# Mutating a minibinder against a streptococcal acetyltransferase

The target is a GNAT family acetyltransferase from Streptococcus.

Target sequence: MLDIRQLQLNDALAFERFQASLLAEAKNNPFVEPFVTTITSFTQFLERSKQCELSVGNSAWSIFSSYYAFIDGEIVGKLQCFWQSDKADIKRIGNIGYITLASHRRQGIAEKMLSFALERFKERGHQKVLVTVPENNLPSRSLLEKIGGQLEGIVRETYRGQDIQLARYWIDLE

Starting binder: MKIKKTIKTEKNGNITIIFLEFKITKDIIILIIIYLDENGKVTNIKIIIFDKNEIVEDIDIKIKKQ

The predicted pose of the binder on its target:
């Protein structure tokens, strides 16, 4: 039913529909805009996604994997896992980013994506992960607390030229 | 030869999206995405043409009224 996996070549149409739905929501929801992705070649995008699991060009960034949640061949969510906790950008913004489509209202998809991510970090030998969310993103904060996240604090960070207040949650994997 | 057509409508807050998918051949697919505002007015149209899962055309037409 719900399948969380990486993109394959035959997912191009589903990907473009997903991005169109995100773009529409981003006009009314600022939490969505960072997940909107514009591409010109799906094959090159897939190749770049695989490259990012092995190396990235910026030493402050982590290698990462992108996963997508599928229901009946449609993409309904996106999950990013940043594997290198010691990188400067990861220490600031965290190991995990996720989003679900508004059309698939709070049906537990985000919780399932987070659980999937935590298992992948555990498999890689991580002891804990950092997840940050905007202070005023109350649904995401409630979810993180429900799954055992411990609030470290709220810090001001600069993101895309704007100051935002980030709530920092640590999740202990052991 | 029949062209298979799929139409999907999605509402997202004040914005409506209409997805039109035309399967021209097994390899050639045209996806048209129409965005409408709260008043039902078209704000932009995206046309994406696929050949065997590659994007071969990607056109974004912005509609400006006054």
């Amino acid at each position: 039913m719900l399948d969380i996996r990486q993109l394959q070549l035959n997912d191009a149409l589903a990907f473009e529909r997903f991005q169109a739905s995100l773009l529409a929501e981003a006009k009314n929801n600022p939490f969505v805009e960072p997940f909107v992705t514009t591409i010109t070649s799906f094959t090159q995008f897939l190749e770049r996604s695989k490259q990012c699991e092995l190396s990235v060009g910026n030493s402050a960034w982590s290698i990462f994997s992108s996963y997508y949640a599928f229901i009946d061949g449609e993409i309904v969510g996106k999950l990013q896992c940043f594997w290198q906790s010691d990188k400067a950008d990861i220490k600031r913004i965290g190991n995990i980013g996720y989003i679900t489509l508004a059309s698939h209202r709070r049906q537990g998809i985000a919780e399932k994506m987070l659980s999937f991510a935590l298992e992948r970090f555990k498999e890689r030998g991580h002891q804990k992960v950092l997840v940050t969310v905007p202070e005023n993103n109350l649904p995401s904060r409630s979810l993180l607390e429900k799954i055992g996240g411990q609030l470290e604090g709220i810090v001001r960070e600069t993101y895309r030229g704007q100051d935002i207040q980030l709530a920092r949650y640590w999740i202990d994997l052991e | 030869m029949k062209i298979k057509k799929t139409i999907k409508t999605e509402k997202n807050g004040n914005i409506t999206i209409i997805f039109l998918e035309f399967k021209i051949t097994k390899d050639i697919i045209i996806l048209i995405i129409i965005y409408l505002d709260e008043n039902g007015k078209v704000t932009n149209i995206k046309i994406i043409i696929f050949d065997k899962n590659e994007i071969v055309e990607d056109i974004d037409i912005k509609i400006k009224k006054q």

All structures and binding outcomes here are computed predictions, not measurements.

## Trial 1: threonine in place of Glu21

Glu21, on the binder's second strand, rests against the target's Leu13 and forms a salt bridge with its Arg17. Suppose threonine takes its place. What happens to binding?

Prediction: It likely improves. Thr21 keeps the Leu13 contact and hydrogen-bonds to Arg17. Threonine suits strands, which may outweigh the lost charge pairing. This variant becomes the parent, the best design so far, on which the next mutation is made and judged.

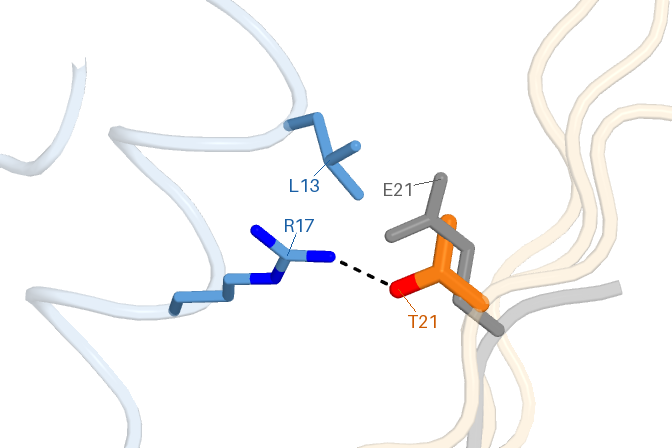
Threonine in place of Glu21 beside target Leu13 and Arg17, with the old side chain gray, the new one orange and target residues blue. Dashes in these pictures mark polar contacts in a single prediction; the discussion ignores those that don't recur across predictions.

## Trial 2: histidine in place of Lys8, aspartate in place of Phe19

The binder's Lys8 pairs with target Glu74, while its Phe19 lies against Arg17 and Ala20 on a target helix. With histidine at 8 and aspartate at 19, does it bind less well than the parent?

Prediction: Yes, far less well, and the parent stays. The binder can no longer be placed reliably on the target. Trading an aromatic ring for a small charged group plausibly disrupts packing, but losing the lysine may also matter.

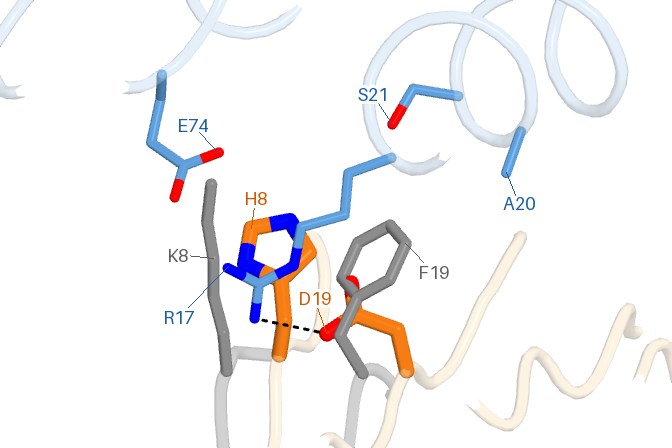
Histidine in place of Lys8 and aspartate in place of Phe19, with target Arg17, Ala20, Ser21 and Glu74.

## Trial 3: tyrosine in place of Phe50

Phe50, on the binder's fourth strand, covers target Ala12, Leu13 and Glu16. What is the net effect of putting tyrosine there?

Prediction: A net loss in binding, so Phe50 stays. Tyr50 retains only Ala12 and Leu13, while the binder's Leu31 and Lys46 pick up Glu16. Binder Thr21 leaves Leu13, and binder Tyr35 loses its hydrogen bond to the target backbone. These wider shifts may cost more than the added hydroxyl itself.

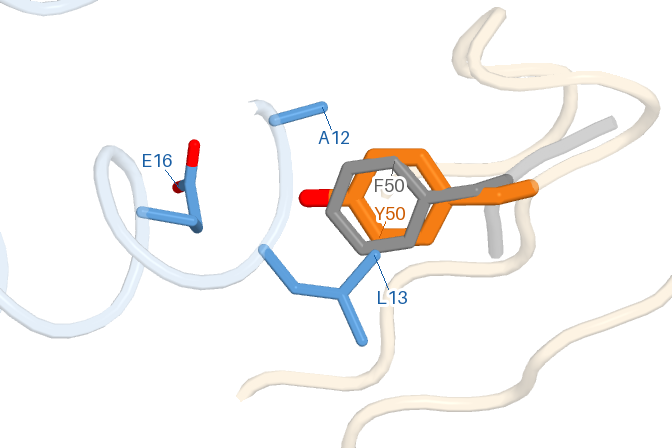
Tyrosine in place of Phe50, with target Ala12, Leu13 and Glu16.

## Trial 4: valine in place of Ile48

Ile48, on the same binder strand, leans on target Glu16. Is binding up, down or flat with valine there?

Prediction: Flat, and the parent stays. The shorter Val48 only grazes Glu16, suggesting that close contact here contributes little.

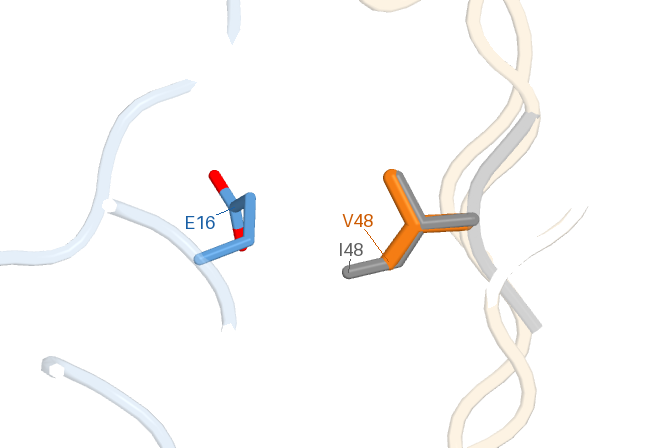
Valine in place of Ile48, with target Glu16.

## Trial 5: valine in place of Asn12, phenylalanine in place of Tyr35

Asn12, on the binder's first strand, hydrogen-bonds to the target backbone at Ser21 and touches Ala24 and Glu25. Tyr35, on its third strand, bonds to the target backbone at Ala20 and touches Ala24. Suppose they become valine and phenylalanine, respectively. What happens to binding?

Prediction: It likely improves, and both mutations join the parent. The two hydrogen bonds go, but Val12 still meets Ala24 and Glu25, and Phe35 covers Ala20 and Ala24. These target alanines probably favor nonpolar partners, though neither mutation can be credited alone.

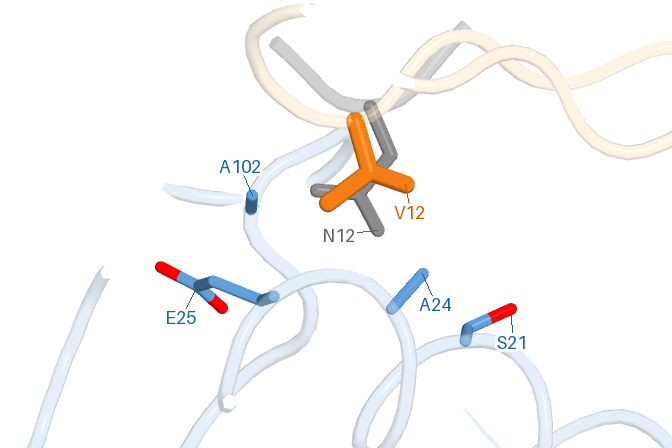
Valine in place of Asn12, with target Ser21, Ala24, Glu25 and Ala102.

## Trial 6: glutamate in place of Phe50

The binder's Phe50 still spans target Ala12, Leu13 and Glu16. Does a glutamate variant bind less well than the parent?

Prediction: Yes, less well, so it is dropped. Glu50 reaches only Leu13, and the binder's Glu10, Thr21 and Phe35 each lose a contact. A carboxylate probably covers this patch poorly and may be repelled by Glu16.

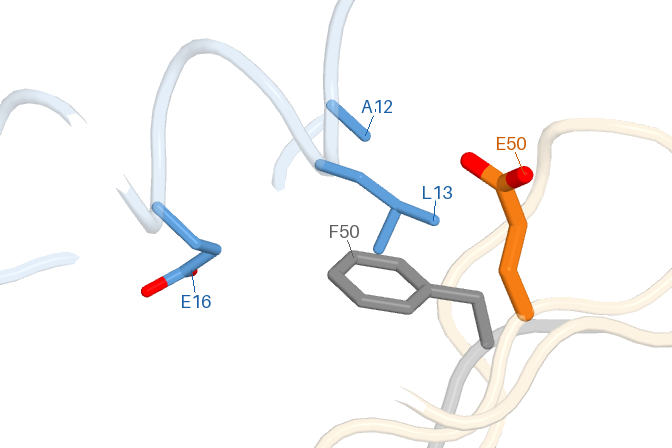
Glutamate in place of Phe50, with target Ala12, Leu13 and Glu16.

## Trial 7: glycine in place of Met1, tyrosine in place of Phe50

The binder's Met1 has no lasting target contact, while its Phe50 meets target Ala12, Leu13 and Glu16. What is the net effect of glycine at 1 and tyrosine at 50?

Prediction: Essentially none, and neither is kept. Gly1 finds no partner, and Tyr50 again loses Glu16. The contacts do not explain why tyrosine is tolerated this time.

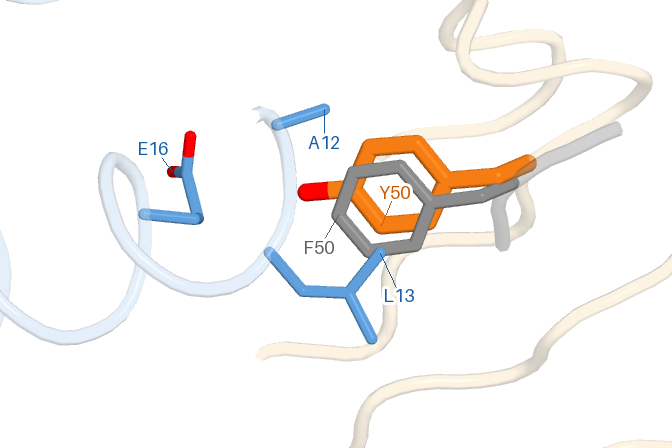
Tyrosine in place of Phe50, with target Ala12, Leu13 and Glu16.

## Trial 8: aspartate in place of Asn39, proline in place of Lys64

Asn39 and Lys64 sit in binder loops, neither holding on to the target. With aspartate and proline in their respective places, is binding up, down or flat?

Prediction: Flat, and the parent stays. Neither new residue engages the target, which probably explains the result.

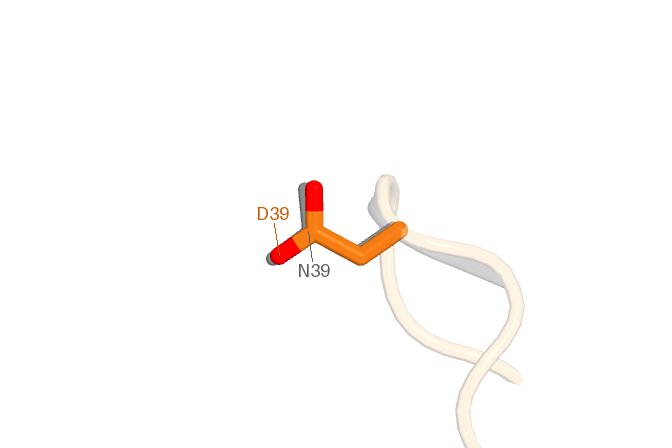
Aspartate in place of Asn39, with no target residue close enough to draw.

## Trial 9: threonine in place of Ile15, serine in place of Asp58

Ile15, on the binder's second strand, touches target Ala24 and Lys27. Asp58, on its fifth, just brushes target Ile39. Suppose they become threonine and serine, respectively. What happens to binding?

Prediction: It likely improves, and both mutations join the parent. Thr15 keeps only Ala24, Ser58 has no stable contact, and binder Ile29 leaves target Leu13, so the contacts do not explain the gain. Removing a negative charge in the vicinity of target Glu16 might help, but the two effects cannot be separated.

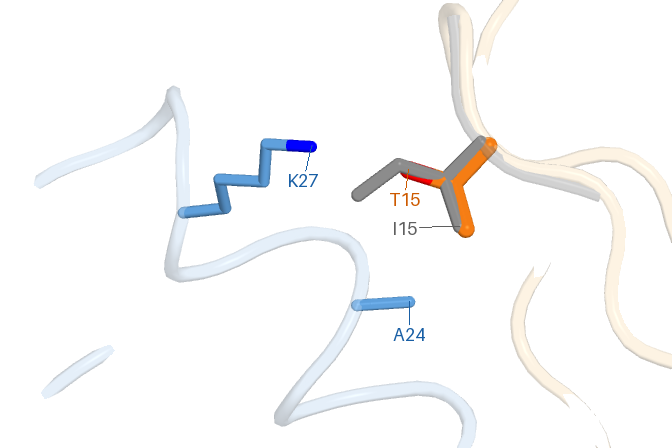
Threonine in place of Ile15, with target Ala24 and Lys27.

## Trial 10: tyrosine in place of Phe50

In this parent too, Phe50 lies across target Ala12, Leu13 and Glu16. Does the tyrosine variant bind less well?

Prediction: No, about as well, though it is not kept. Tyr50 holds Ala12 and Leu13 and releases Glu16. The same lone mutation fares worse in trial 3, so its cost appears to depend on the surrounding design.

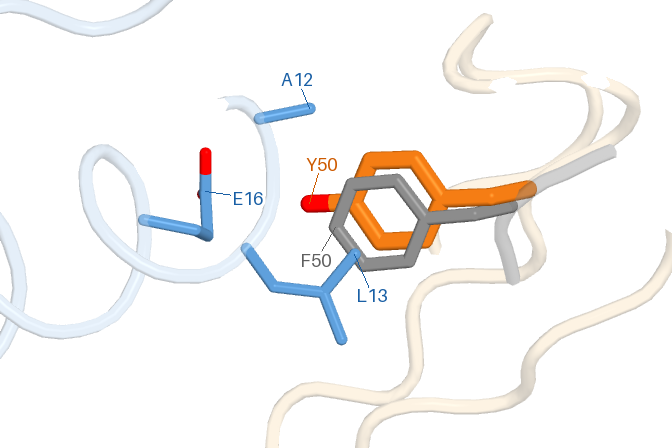
Tyrosine in place of Phe50, with target Ala12, Leu13 and Glu16.

## Trial 11: valine in place of Lys5

Lys5, on the binder's first strand, has no regular partner on the target. What is the net effect of valine there?

Prediction: No net effect, and Lys5 stays. Val5 also sits outside the interface. Binder Ile29 regains target Leu13, apparently without benefit.

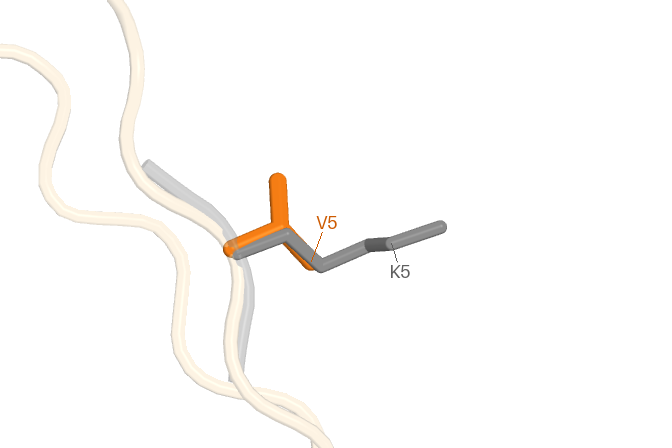
Valine in place of Lys5, with no target residue close enough to draw.

## Trial 12: tyrosine in place of Phe50, glutamine in place of Val56

The binder's Phe50 touches target Ala12, Leu13 and Glu16, while Val56, on its fifth strand, makes no lasting contact. Is binding up, down or flat with tyrosine at 50 and glutamine at 56?

Prediction: Flat, so neither is kept. Tyr50 loses Glu16, and Gln56 adds no contact. Binder Thr21 loses its hydrogen bond to target Arg17, suggesting that this bond is dispensable.

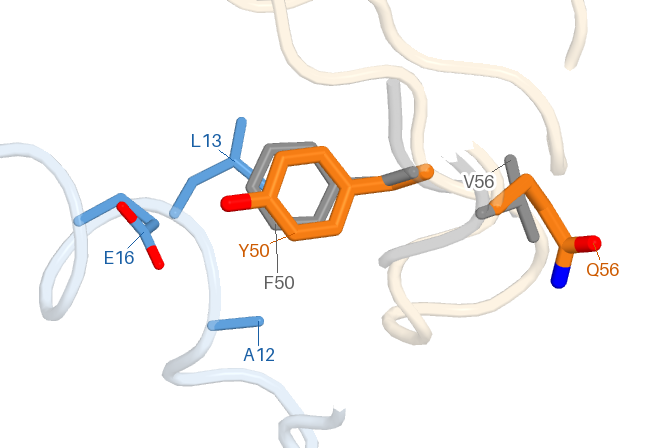
Tyrosine in place of Phe50 and glutamine in place of Val56, with target Ala12, Leu13 and Glu16.

## Trial 13: valine in place of Ile18, tyrosine in place of Phe50

Ile18, on the binder's second strand, lies outside the interface, while its Phe50 covers target Ala12, Leu13 and Glu16. Suppose they become valine and tyrosine, respectively. What happens to binding?

Prediction: Probably little change, and the parent stays. Val18 remains uninvolved, and Tyr50 keeps Ala12 and Leu13, which may be enough for a ring here.

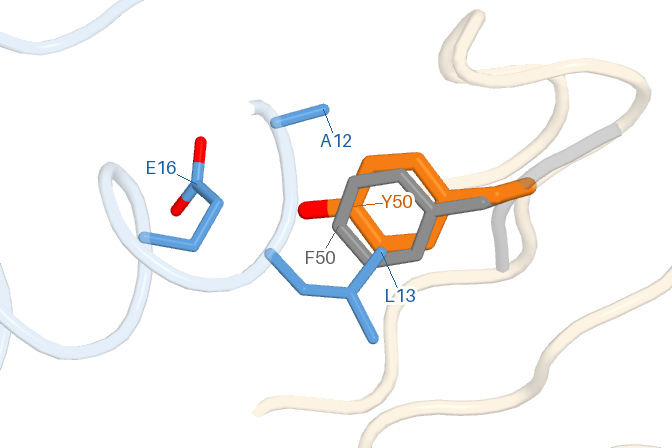
Tyrosine in place of Phe50, with target Ala12, Leu13 and Glu16.

## Trial 14: glutamate in place of Lys4

Lys4, on the binder's first strand, makes no persistent target contact. Does a glutamate variant bind less well than the parent?

Prediction: No, about as well, and Lys4 stays. Glu4 has no target partner either, so the reversed charge is probably barely felt.

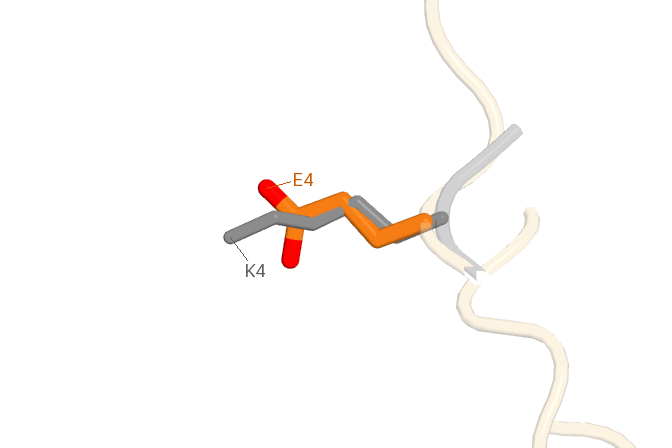
Glutamate in place of Lys4, with no target residue close enough to draw.

## Trial 15: valine in place of Ile7, tyrosine in place of Phe50

Ile7, on the binder's first strand, is outside the interface, while its Phe50 meets target Ala12, Leu13 and Glu16. What is the net effect of valine at 7 and tyrosine at 50?

Prediction: None to speak of, and neither is kept. Val7 gains no contact, and Tyr50 again seems to manage with Ala12 and Leu13.

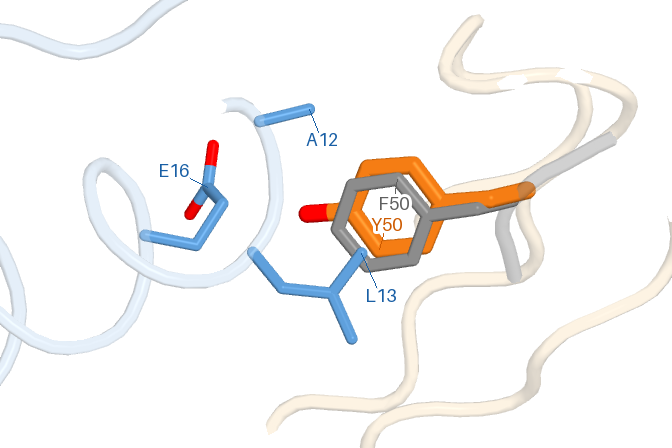
Tyrosine in place of Phe50, with target Ala12, Leu13 and Glu16.

## Trial 16: glutamine in place of Val56

The binder's Val56 has no firm target contact. Is binding up, down or flat with glutamine there as the only mutation?

Prediction: Flat, and Val56 stays. Gln56 finds no partner. Binder Ile29 and Ile55 pick up target Leu13 and Thr40, respectively, seemingly to little effect.

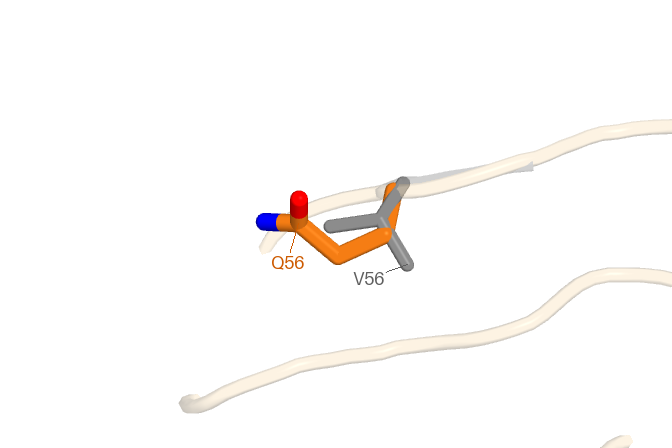
Glutamine in place of Val56, with no target residue close enough to draw.

## Trial 17: proline in place of Lys64

Lys64 lies near the binder's end, outside the interface. Suppose proline replaces it. What happens to binding?

Prediction: Probably little change, and the parent stays. Proline restricts the backbone, but a terminal loop that still does not engage the target can presumably accommodate it.

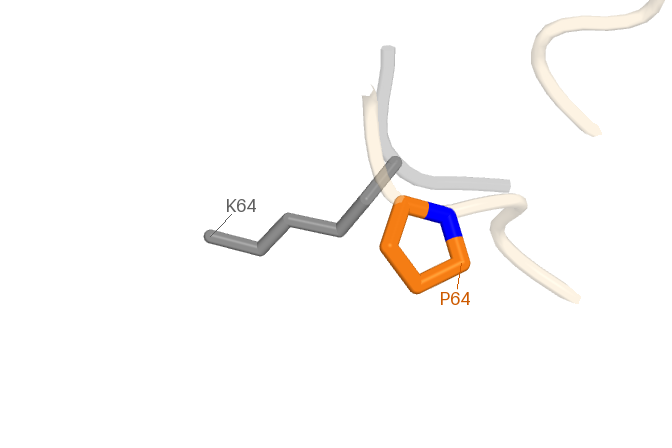
Proline in place of Lys64, with no target residue close enough to draw.

## Trial 18: arginine in place of Val12, leucine in place of Phe50

The binder's Val12 touches target Ala24 and Glu25, and its Phe50 covers target Ala12, Leu13 and Glu16. With arginine at 12 and leucine at 50, does it bind less well than the parent?

Prediction: Yes, far less well, so both are dropped. Arg12 keeps valine's contacts and adds a salt bridge to Glu25 and a hydrogen bond to target Ser103. Leu50 loses Glu16, but tyrosine does so harmlessly in this parent, so contacts alone do not explain the fall. Losing the aromatic ring, confining a bulky charged arginine, or both may be responsible.

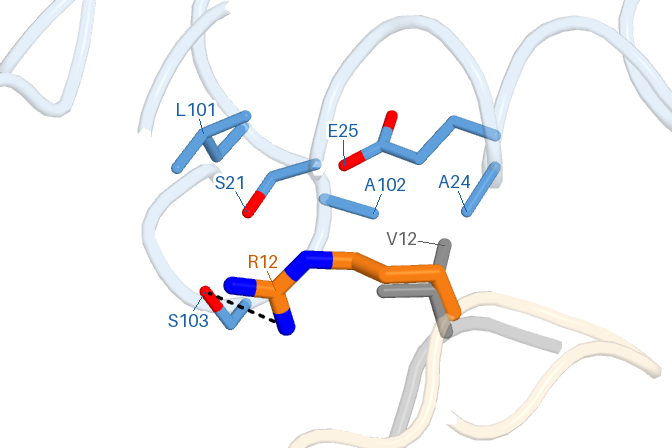
Arginine in place of Val12, with target residues including Ala24, Glu25 and Ser103.

## Trial 19: phenylalanine in place of Asn44

Asn44, on the binder's fourth strand, has no lasting target contact. What is the net effect of phenylalanine there?

Prediction: No net effect, and Asn44 stays. Phe44 only skims target Leu23, probably too lightly to matter.

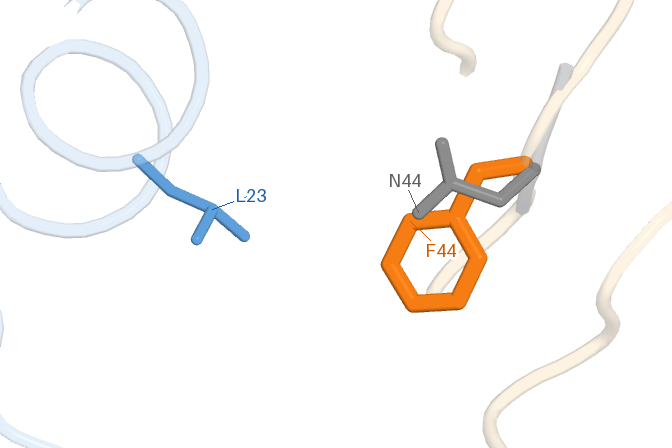
Phenylalanine in place of Asn44, with target Leu23.

## What this target wants from a binder

The best design is that of trial 9, carrying Val12, Thr15, Thr21, Phe35 and Ser58. It is predicted to bind far better than the starting binder, and its interface is modelled with confidence.

Final binder: MKIKKTIKTEKVGNTTIIFLTFKITKDIIILIIIFLDENGKVTNIKIIIFDKNEIVESIDIKIKKQ

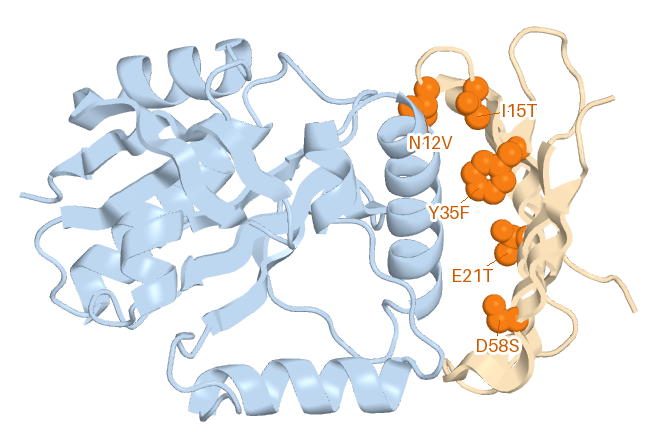
The final complex, with the target pale blue, the binder pale orange and side chains that differ from the start as orange spheres.

The predictions favor a largely nonpolar sheet laid against the target's helix. The binder's Val12, Thr15, Ile17, Phe19, Ile33 and Phe35 cover target Ala20 and Ala24, while its Leu31, Ile48 and Phe50 cover target Ala12, Leu13 and Glu16. An aromatic ring is favored at binder position 50, with tyrosine at best matching phenylalanine, and threonine is preferred to glutamate at 21. Binder Glu10 hydrogen-bonds to target Ser21 and Ser103, and binder Glu54 to target Ser41 through Thr43, though no trial tests either position.

The predictions argue against glutamate at 50, histidine at 8 combined with aspartate at 19, and arginine at 12 combined with leucine at 50. Mutations confined to positions outside the interface change little. Overall, they favor keeping the phenylalanines and placing compact, uncharged side chains around them over simply adding polar contacts.